# Shaping a nanobody against a MurR/RpiR family regulator

The target is a MurR/RpiR family transcriptional regulator from the *Streptomyces violaceusniger* group, and the sequence used here may cover just one domain. The site is a patch of helices and adjoining loops where charged and nonpolar side chains lie close together.

Target sequence: MAEVGQQRRAVHVEAQQHGAAGAARPPGSLDRPGRGRIHETRRSLRADAFAAAVERLLPAEEVMIFGAGPSGIIAEYLALRLNRLGLKARHTADMGFRLPDALVPLSADDVVAIFAPARLFKEIEVIIDHAEEVGAPVVLITDALGPALGDRVAVTLLATLSASGATRETLGSLAVVDALALAVASQLGERALETSELLARLRGHFLPPNSPHYGRDE

The binder is a nanobody of 125 residues, which starts with this sequence: QVQLVESGGGSVQAGGSLRLSCAASGTLVYKYNWGWFRQAPGKEREGVAALLSVTGTAYYADSVKGRFTVSLDNAKNTVYLQMNSLKPEDTALYYCAAKRARGDNDENMSDADYWGQGTQVTVSA

Folding the sequences together gives this model.
Amino acid sequence: MAEVGQQRRAVHVEAQQHGAAGAARPPGSLDRPGRGRIHETRRSLRADAFAAAVERLLPAEEVMIFGAGPSGIIAEYLALRLNRLGLKARHTADMGFRLPDALVPLSADDVVAIFAPARLFKEIEVIIDHAEEVGAPVVLITDALGPALGDRVAVTLLATLSASGATRETLGSLAVVDALALAVASQLGERALETSELLARLRGHFLPPNSPHYGRDE
Amino acid sequence: QVQLVESGGGSVQAGGSLRLSCAASGTLVYKYNWGWFRQAPGKEREGVAALLSVTGTAYYADSVKGRFTVSLDNAKNTVYLQMNSLKPEDTALYYCAAKRARGDNDENMSDADYWGQGTQVTVSA
């Protein structure tokens, strides 16, 4: 009855992925020495963990993205990037008694992403507890919380904090967002293009009357 | 509600080829992992092929490896099973199956959520 998928792997489907824009690339392959914080984050991401995160995000019905404070802005940016690619995503930075409203819609077909550089807020524990209960996998993006939370989440991505930089918390997380969005775009191919065309059409409503027509291709 | 409809079955002589199609509605094929199963009269249903849609990784039963190829067409929302060098022992009712992809590389399709009605393949000597 369950005889399908007996390979342990060997003949990976590299050939089926050929003609495409290529496989997702780990962030470390993009770096230059002159950009220390981004370079450190890209060098720190493990290729297998990064690939696992992309694989969780792609089939999700919806991605719910949490971040507190500055990480909430990063969460919003990831949601925007995923939405522009045709994946349903939403963000929340809600704390305390407002957080449950964001959690009520969560189901097993969803994925949760959490930006939490170093501080373990109670909200993060509540999110992970609820995600476990409903069966939604969690992707954690963190510098310091891997040891505390790694066994409870499906994937942990490292976003390194700079020890002394002025943009210490957000730059590594932004690099992860950009890498994830690029990898998702690569995997979606033509579907990402369809969403881009829809976006252009919707933006056409806000152009002056004499502007080129973006959303009215016929 | 996901619905699966198989087609492309028929009768063919040994050594011939057939391509089975599994048209999916109510979802997009990239959100699911796909399996092809077959059942000959008096025998238990057995797995033939699986496709992990997110990675594109395919798995095959030893009895069909090298002869069968599973593939996906997102534009037509359809999964295919290309069957070459067919043998009389390939005669069976062929089913497609779909299981929600979770990104965990689970190739076990026996617990699939959705199943088609099946299409008959008959291979004569």

Residues are numbered sequentially along each chain, without an antibody numbering scheme. All structures and effects on binding are computed rather than measured, and they may be mistaken.

At the start, all three of the nanobody's binding loops reach the target. In CDR1, L28 and Y30 rest against target R191, and K31 forms a salt bridge with target E61. In CDR2, V54 lies against target E55, L58 and P59, while T55 also touches target E55.

In CDR3, R100 hydrogen-bonds to the backbone of target P59 and pairs with the target's acidic E61 and D109. Binder A101 sits against the same proline. Binder R102 hydrogen-bonds through its own backbone to target R56, bonds to the backbone of target A108 and forms a salt bridge with target D109.

Each design below is made from the best one so far, called the baseline, and is compared with it.

## CDR3 and the target surface around P59

The first design changes N to R at binder position 105, in CDR3, and is predicted to be beneficial. The asparagine only grazes target E55, whereas the arginine forms salt bridges with target D48 and E55, and the binder shifts its position. A long, positively charged side chain probably suits this spot because it can reach acidic groups about two helical turns apart. R105 enters the baseline.

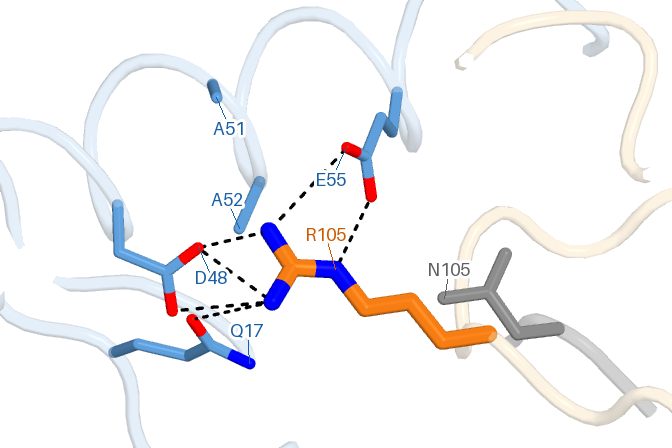
The change from N (gray) to R (orange) at binder position 105, with target Q17, D48, A51, A52 and E55 in blue. Each close-up shows one of several predicted models, with close polar atoms joined by dashes; the discussion ignores those that don't recur across predictions.

Changing R to K at position 100 together with G to P at position 103 makes the nanobody far less likely to bind, by the model. In the baseline, binder R100 engages target E61 and the backbone of target P59, and the backbone of binder G103 hydrogen-bonds to target R56. The variant cannot be placed reliably on the target. Lysine keeps the charge but lacks arginine's broad hydrogen-bonding group, while proline restricts the backbone and removes its amide hydrogen. Either change could be responsible, and neither is kept.

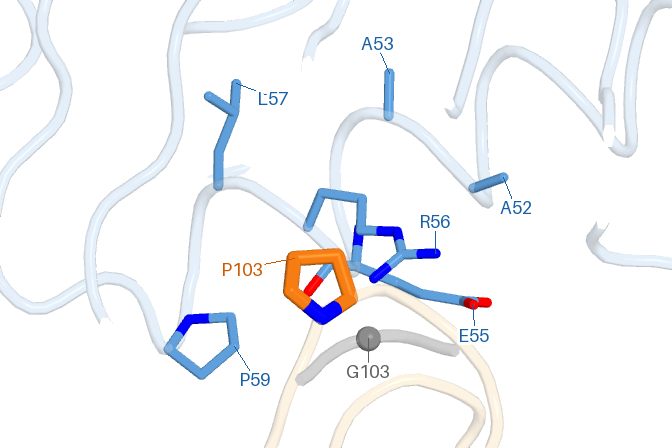
G to P at binder position 103, with the variant laid onto the baseline pose near target E55, R56, L57 and P59.

A change of A to P at position 101 is predicted to be strongly deleterious. The alanine lies against target P59, and with proline no dependable binding arrangement emerges. Both side chains are compact and nonpolar, so the likelier problem is that proline's ring strains the loop between binder R100 and R102. The alanine stays.

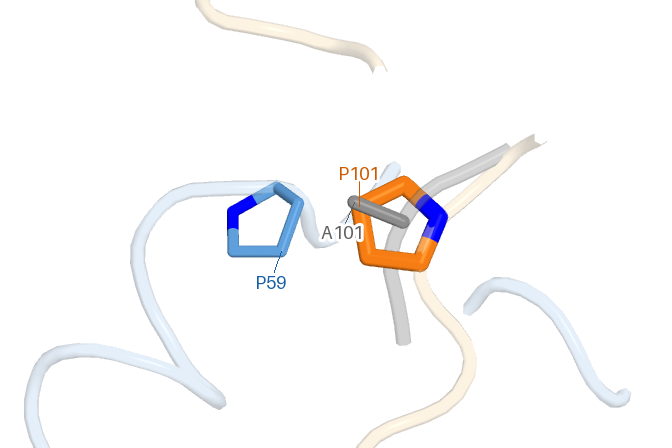
A to P at binder position 101, overlaid on the baseline pose beside target P59.

With D to S at position 104, the model finds binding much less likely. The aspartate makes only slight contact with target R56, yet the serine variant has no well-defined pose. So light a contact does not explain so large an effect, although the negative charge might attract that arginine or help organize CDR3. D104 is retained.

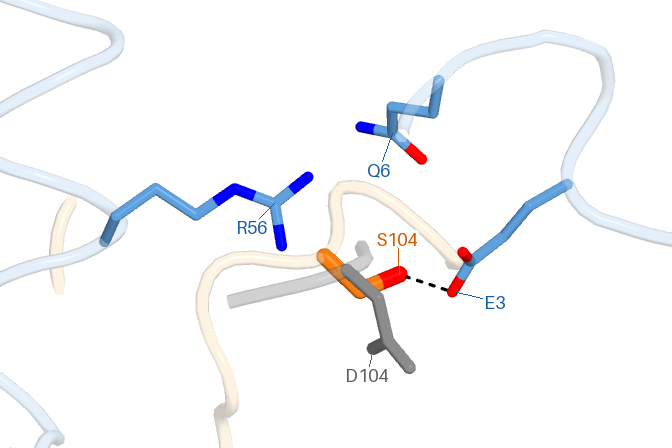
D to S at binder position 104, shown with target E3, Q6 and R56.

The next design changes R to Y at position 100 and is predicted to be highly deleterious. Arginine provides the hydrogen bond to the backbone of target P59 and the salt bridge to target E61, and with tyrosine the complex becomes uncertain. An uncharged ring cannot replace an ion pair, which suggests that this acidic part of the site needs a positive partner. The baseline keeps R100.

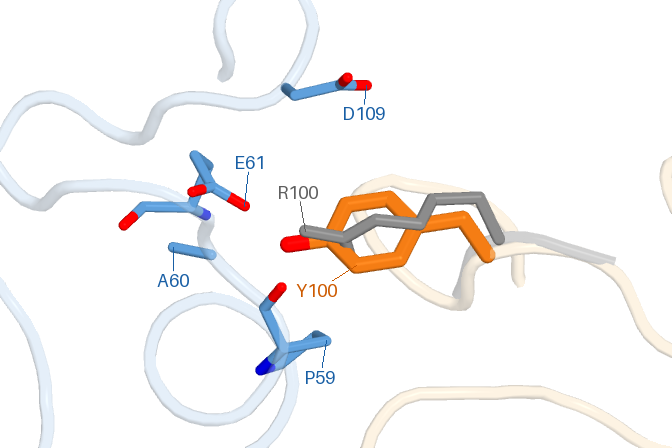
R to Y at binder position 100, superimposed on the baseline pose with target P59, A60, E61 and D109.

## CDR1 and the neighbouring loops

In CDR1, changing L to E at position 28 makes binding more likely, by the model. Leucine rests against target R191, while glutamate only brushes it in a shifted pose. Closer packing therefore does not account for the gain, but attraction between the new negative charge and the arginine may. E28 joins R105 in the baseline.

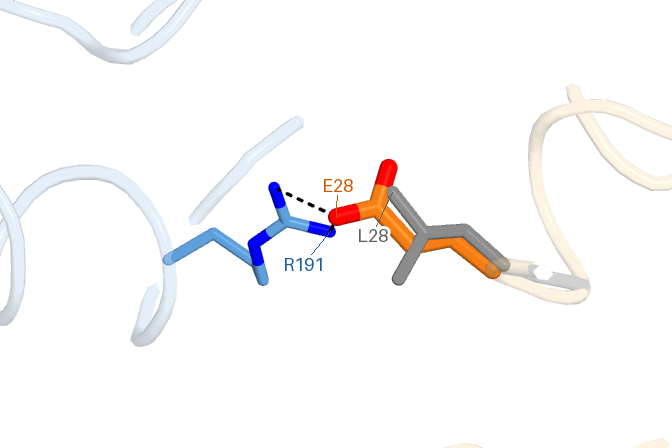
L to E at binder position 28 beside target R191, with the earlier binder laid onto the new pose.

Nearby, Y to L at position 30 is predicted to be strongly deleterious. The tyrosine lies against target L188 and R191 and hydrogen-bonds to the latter, whereas the leucine variant finds no convincing placement. Leucine is hydrophobic but has neither the flat ring nor the hydroxyl, and its shape may fit this surface poorly. The change is discarded.

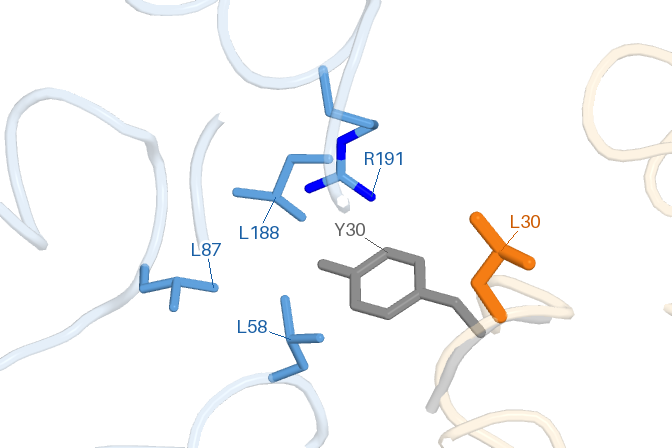
Y to L at binder position 30, overlaid on the baseline pose among target L58, L87, L188 and R191.

Back in CDR3, a design with R to F at position 105 is far less likely to bind, by the model. Phenylalanine cannot form arginine's salt bridges with target D48 and E55, and no reliable complex is predicted. A bulky nonpolar ring would probably shield these acids from water without offering them a partner. R105 remains.

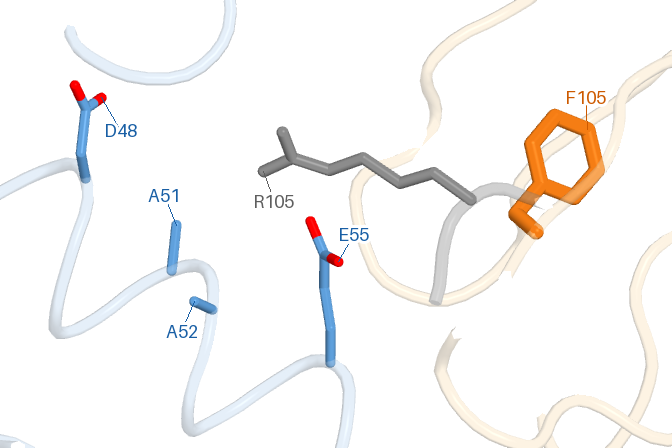
R to F at binder position 105, with target D48, A51, A52 and E55.

Changing Y to F at position 30 is predicted to be neutral. The pose adjusts, and the ring stays against target R191 while losing both the hydrogen bond and the contact with target L188. The hydroxyl thus seems dispensable, which points to side-chain shape or size as the trouble with leucine. With nothing gained, the baseline is unchanged.

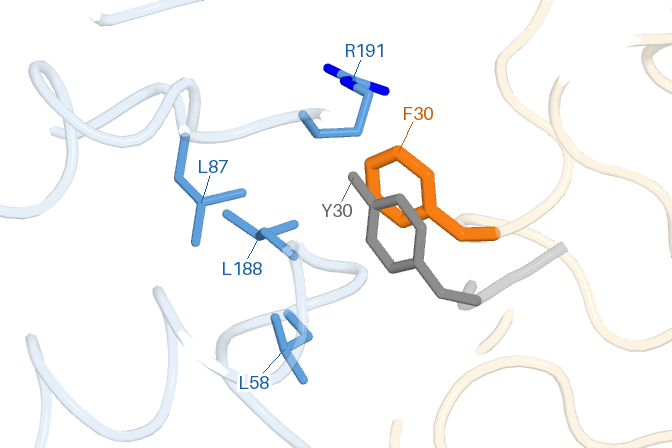
Y to F at binder position 30, with target L58, L87, L188 and R191.

In CDR2, Y to I at position 59 leaves the nanobody about as likely to bind as before, by the model. The pose moves, but neither side chain keeps a consistent contact with the target, which may be why such different shapes are tolerated. The change is not carried forward.

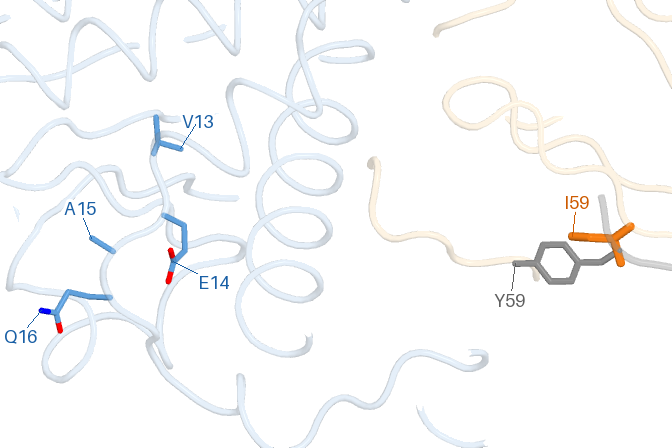
Y to I at binder position 59, shown with target V13, E14, A15 and Q16.

Combining Y to F at position 59 with A to L at position 101 is predicted to be severely deleterious. In the baseline, binder Y59 has no lasting target contact and binder A101 sits against target P59. The variant cannot be positioned with confidence. Crowding by the larger leucine is a plausible cause, given that position 59 tolerates isoleucine, but the two changes are not tested separately. Both are dropped.

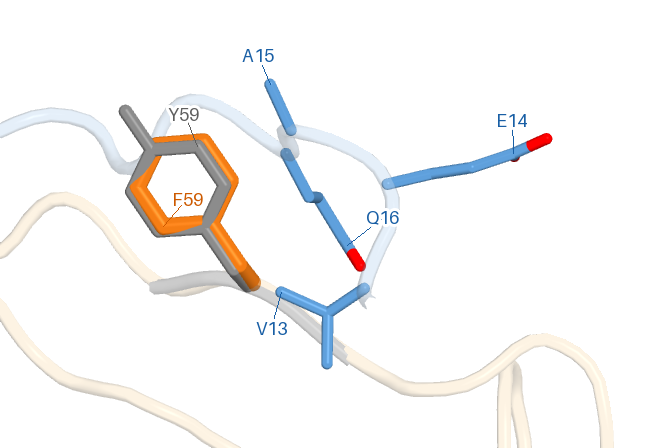
Y to F at binder position 59, laid onto the baseline pose near target V13, E14, A15 and Q16.

Another design pairs Y to I at position 30 with T to K at position 57, and it is predicted to be beneficial. In place of tyrosine's packing and hydrogen bond, the isoleucine makes light contacts with target L58, P59 and R191. In CDR2, the lysine grazes target Q7, where the threonine has no regular partner. The binder also shifts, bringing its R100 against target D109.

Isoleucine branches closer to the backbone than leucine and may fit differently, but the gain could also come from the lysine or from the combination. I30 and K57 enter the baseline together.

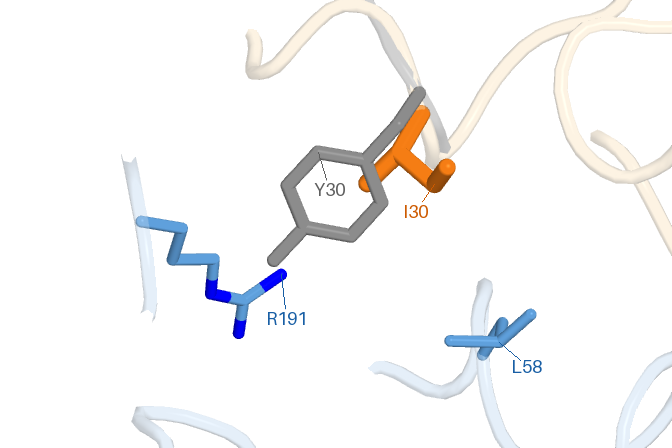
Y to I at binder position 30 near target L58 and R191, with the earlier binder superimposed on the new pose.

## The contacts around target D109 and R191

Changing I to V at position 30 along with R to Y at position 100 makes binding much less likely, by the model. Binder I30 lightly touches target L58, P59 and R191, while binder R100 now bonds to the backbone of target P59 and lies against target D109 in a salt bridge. The variant yields no trustworthy pose. Tyrosine at position 100 is strongly deleterious by itself in an earlier design, so it may suffice here, and the effect of valine remains unknown. Neither change is adopted.

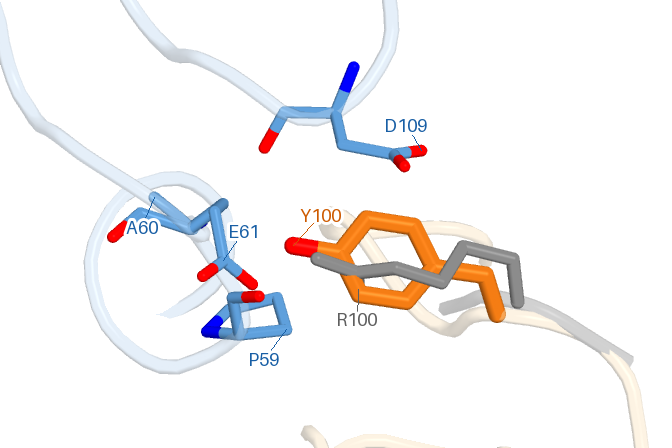
R to Y at binder position 100, with this variant overlaid on the baseline pose beside target P59, A60, E61 and D109.

On its own, R to L at position 100 is predicted to be strongly deleterious. Leucine might imitate the nonpolar stem of arginine, but its side chain can neither hydrogen-bond to target P59 nor pair with target D109, and the binder loses its defined placement. Arginine's charged tip appears to be what this position needs, and R100 stays.

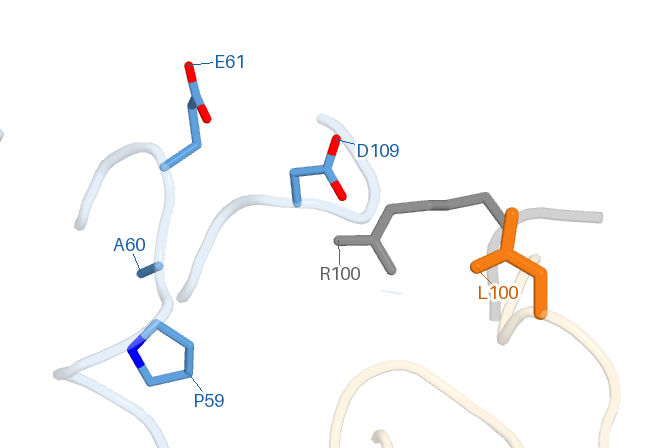
R to L at binder position 100, with target P59, A60, E61 and D109.

A design carrying E to I at position 28 is far less likely to bind, by the model. In the current baseline the glutamate forms a salt bridge with target R191, and with isoleucine no clear binding mode is found. Glutamate has now outperformed both leucine and isoleucine, supporting the inference that this arginine is better met by an opposite charge than by a nonpolar surface. E28 is kept.

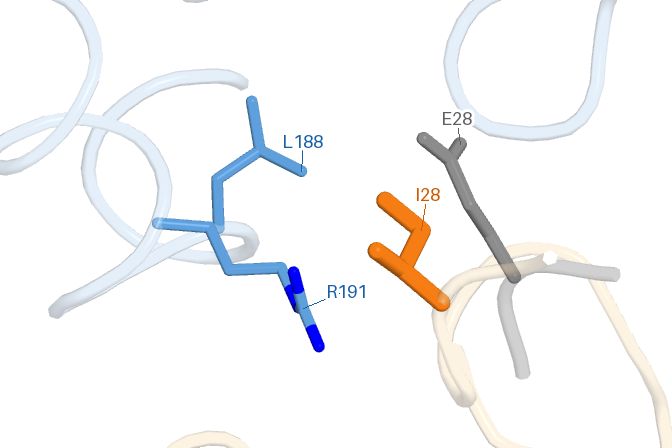
E to I at binder position 28, with target L188 and R191.

## The rim of the interface

The change of V to W at position 29, in CDR1, is predicted to be beneficial. Valine has no persistent contact with the target, whereas tryptophan just reaches target Q187 as the pose shifts. The large ring may extend the interface or reposition the loop, though this faint contact alone hardly explains the gain. W29 is added to the baseline.

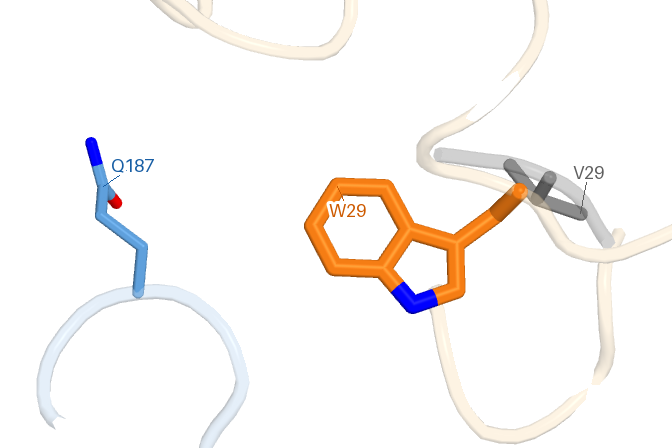
V to W at binder position 29, beside target Q187.

One design makes four changes at once: W to F at position 34, Y to H at position 59, E to Y at position 107 and S to D at position 110. By the model, it is more likely to bind. The first lies in CDR1, the second in CDR2 and the others in CDR3, and none holds a steady contact with the target before or after. The contacts therefore offer no explanation. An indirect effect on loop shape is possible, but no single change can be credited, and all four are kept.

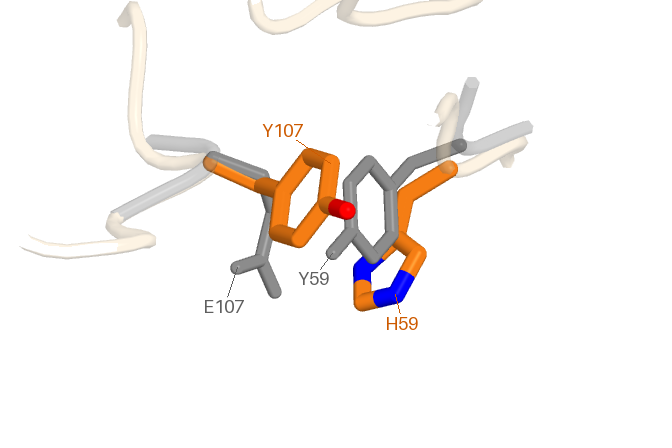
Y to H at binder position 59 and E to Y at binder position 107, with no target residue close enough to be drawn.

## The whole interface

This last design is the best overall. The model places it confidently on the target and finds it far more likely to bind than the starting nanobody. It differs from the start by carrying E28, W29, I30, F34, K57, H59, R105, Y107 and D110.

Final sequence: QVQLVESGGGSVQAGGSLRLSCAASGTEWIKYNFGWFRQAPGKEREGVAALLSVTGKAHYADSVKGRFTVSLDNAKNTVYLQMNSLKPEDTALYYCAAKRARGDRDYNMDDADYWGQGTQVTVSA

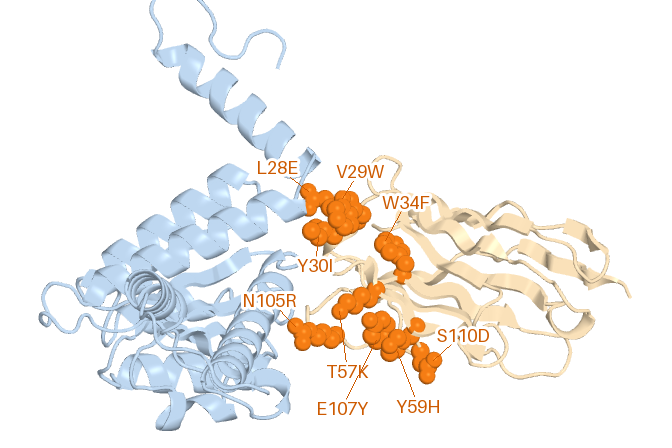
The final complex, with the target in pale blue, the binder in pale orange and the side chains that differ from the start as orange spheres.

## What the site asks of a binder

The predictions favor arginines in CDR3 facing the target's acidic residues. Binder R100 pairs with target E61 and D109 and bonds to the backbone of target P59. Binder R102 also pairs with target D109, and binder R105 spans target D48 and E55. In CDR1, the predictions favor an acidic side chain at position 28, opposite target R191. Binder K31 keeps its salt bridge with target E61, although it also lies near the like charge of target R191.

Amid these charges, target L58 and P59 form a nonpolar patch covered by binder I30, V54 and A101. Position 30 appears sensitive to shape: tyrosine and phenylalanine fare alike, and isoleucine is favored when accompanied by K57. At the rim, tryptophan is preferred to valine at position 29. Binder K31, V54, T55 and R102 are never varied, so the case for them rests on their modelled contacts alone.

The predictions argue against aromatic or aliphatic replacements for the arginines at positions 100 and 105, nonpolar side chains at 28, leucine at 30, proline at 101 and serine at 104. Lysine at 100, leucine at 101 and proline at 103 are also suspect, although each is tested only alongside another change. Overall, they favor preserving the binder's CDR3 sequence from R100 to D104 and matching the target's charges on either side of the nonpolar patch.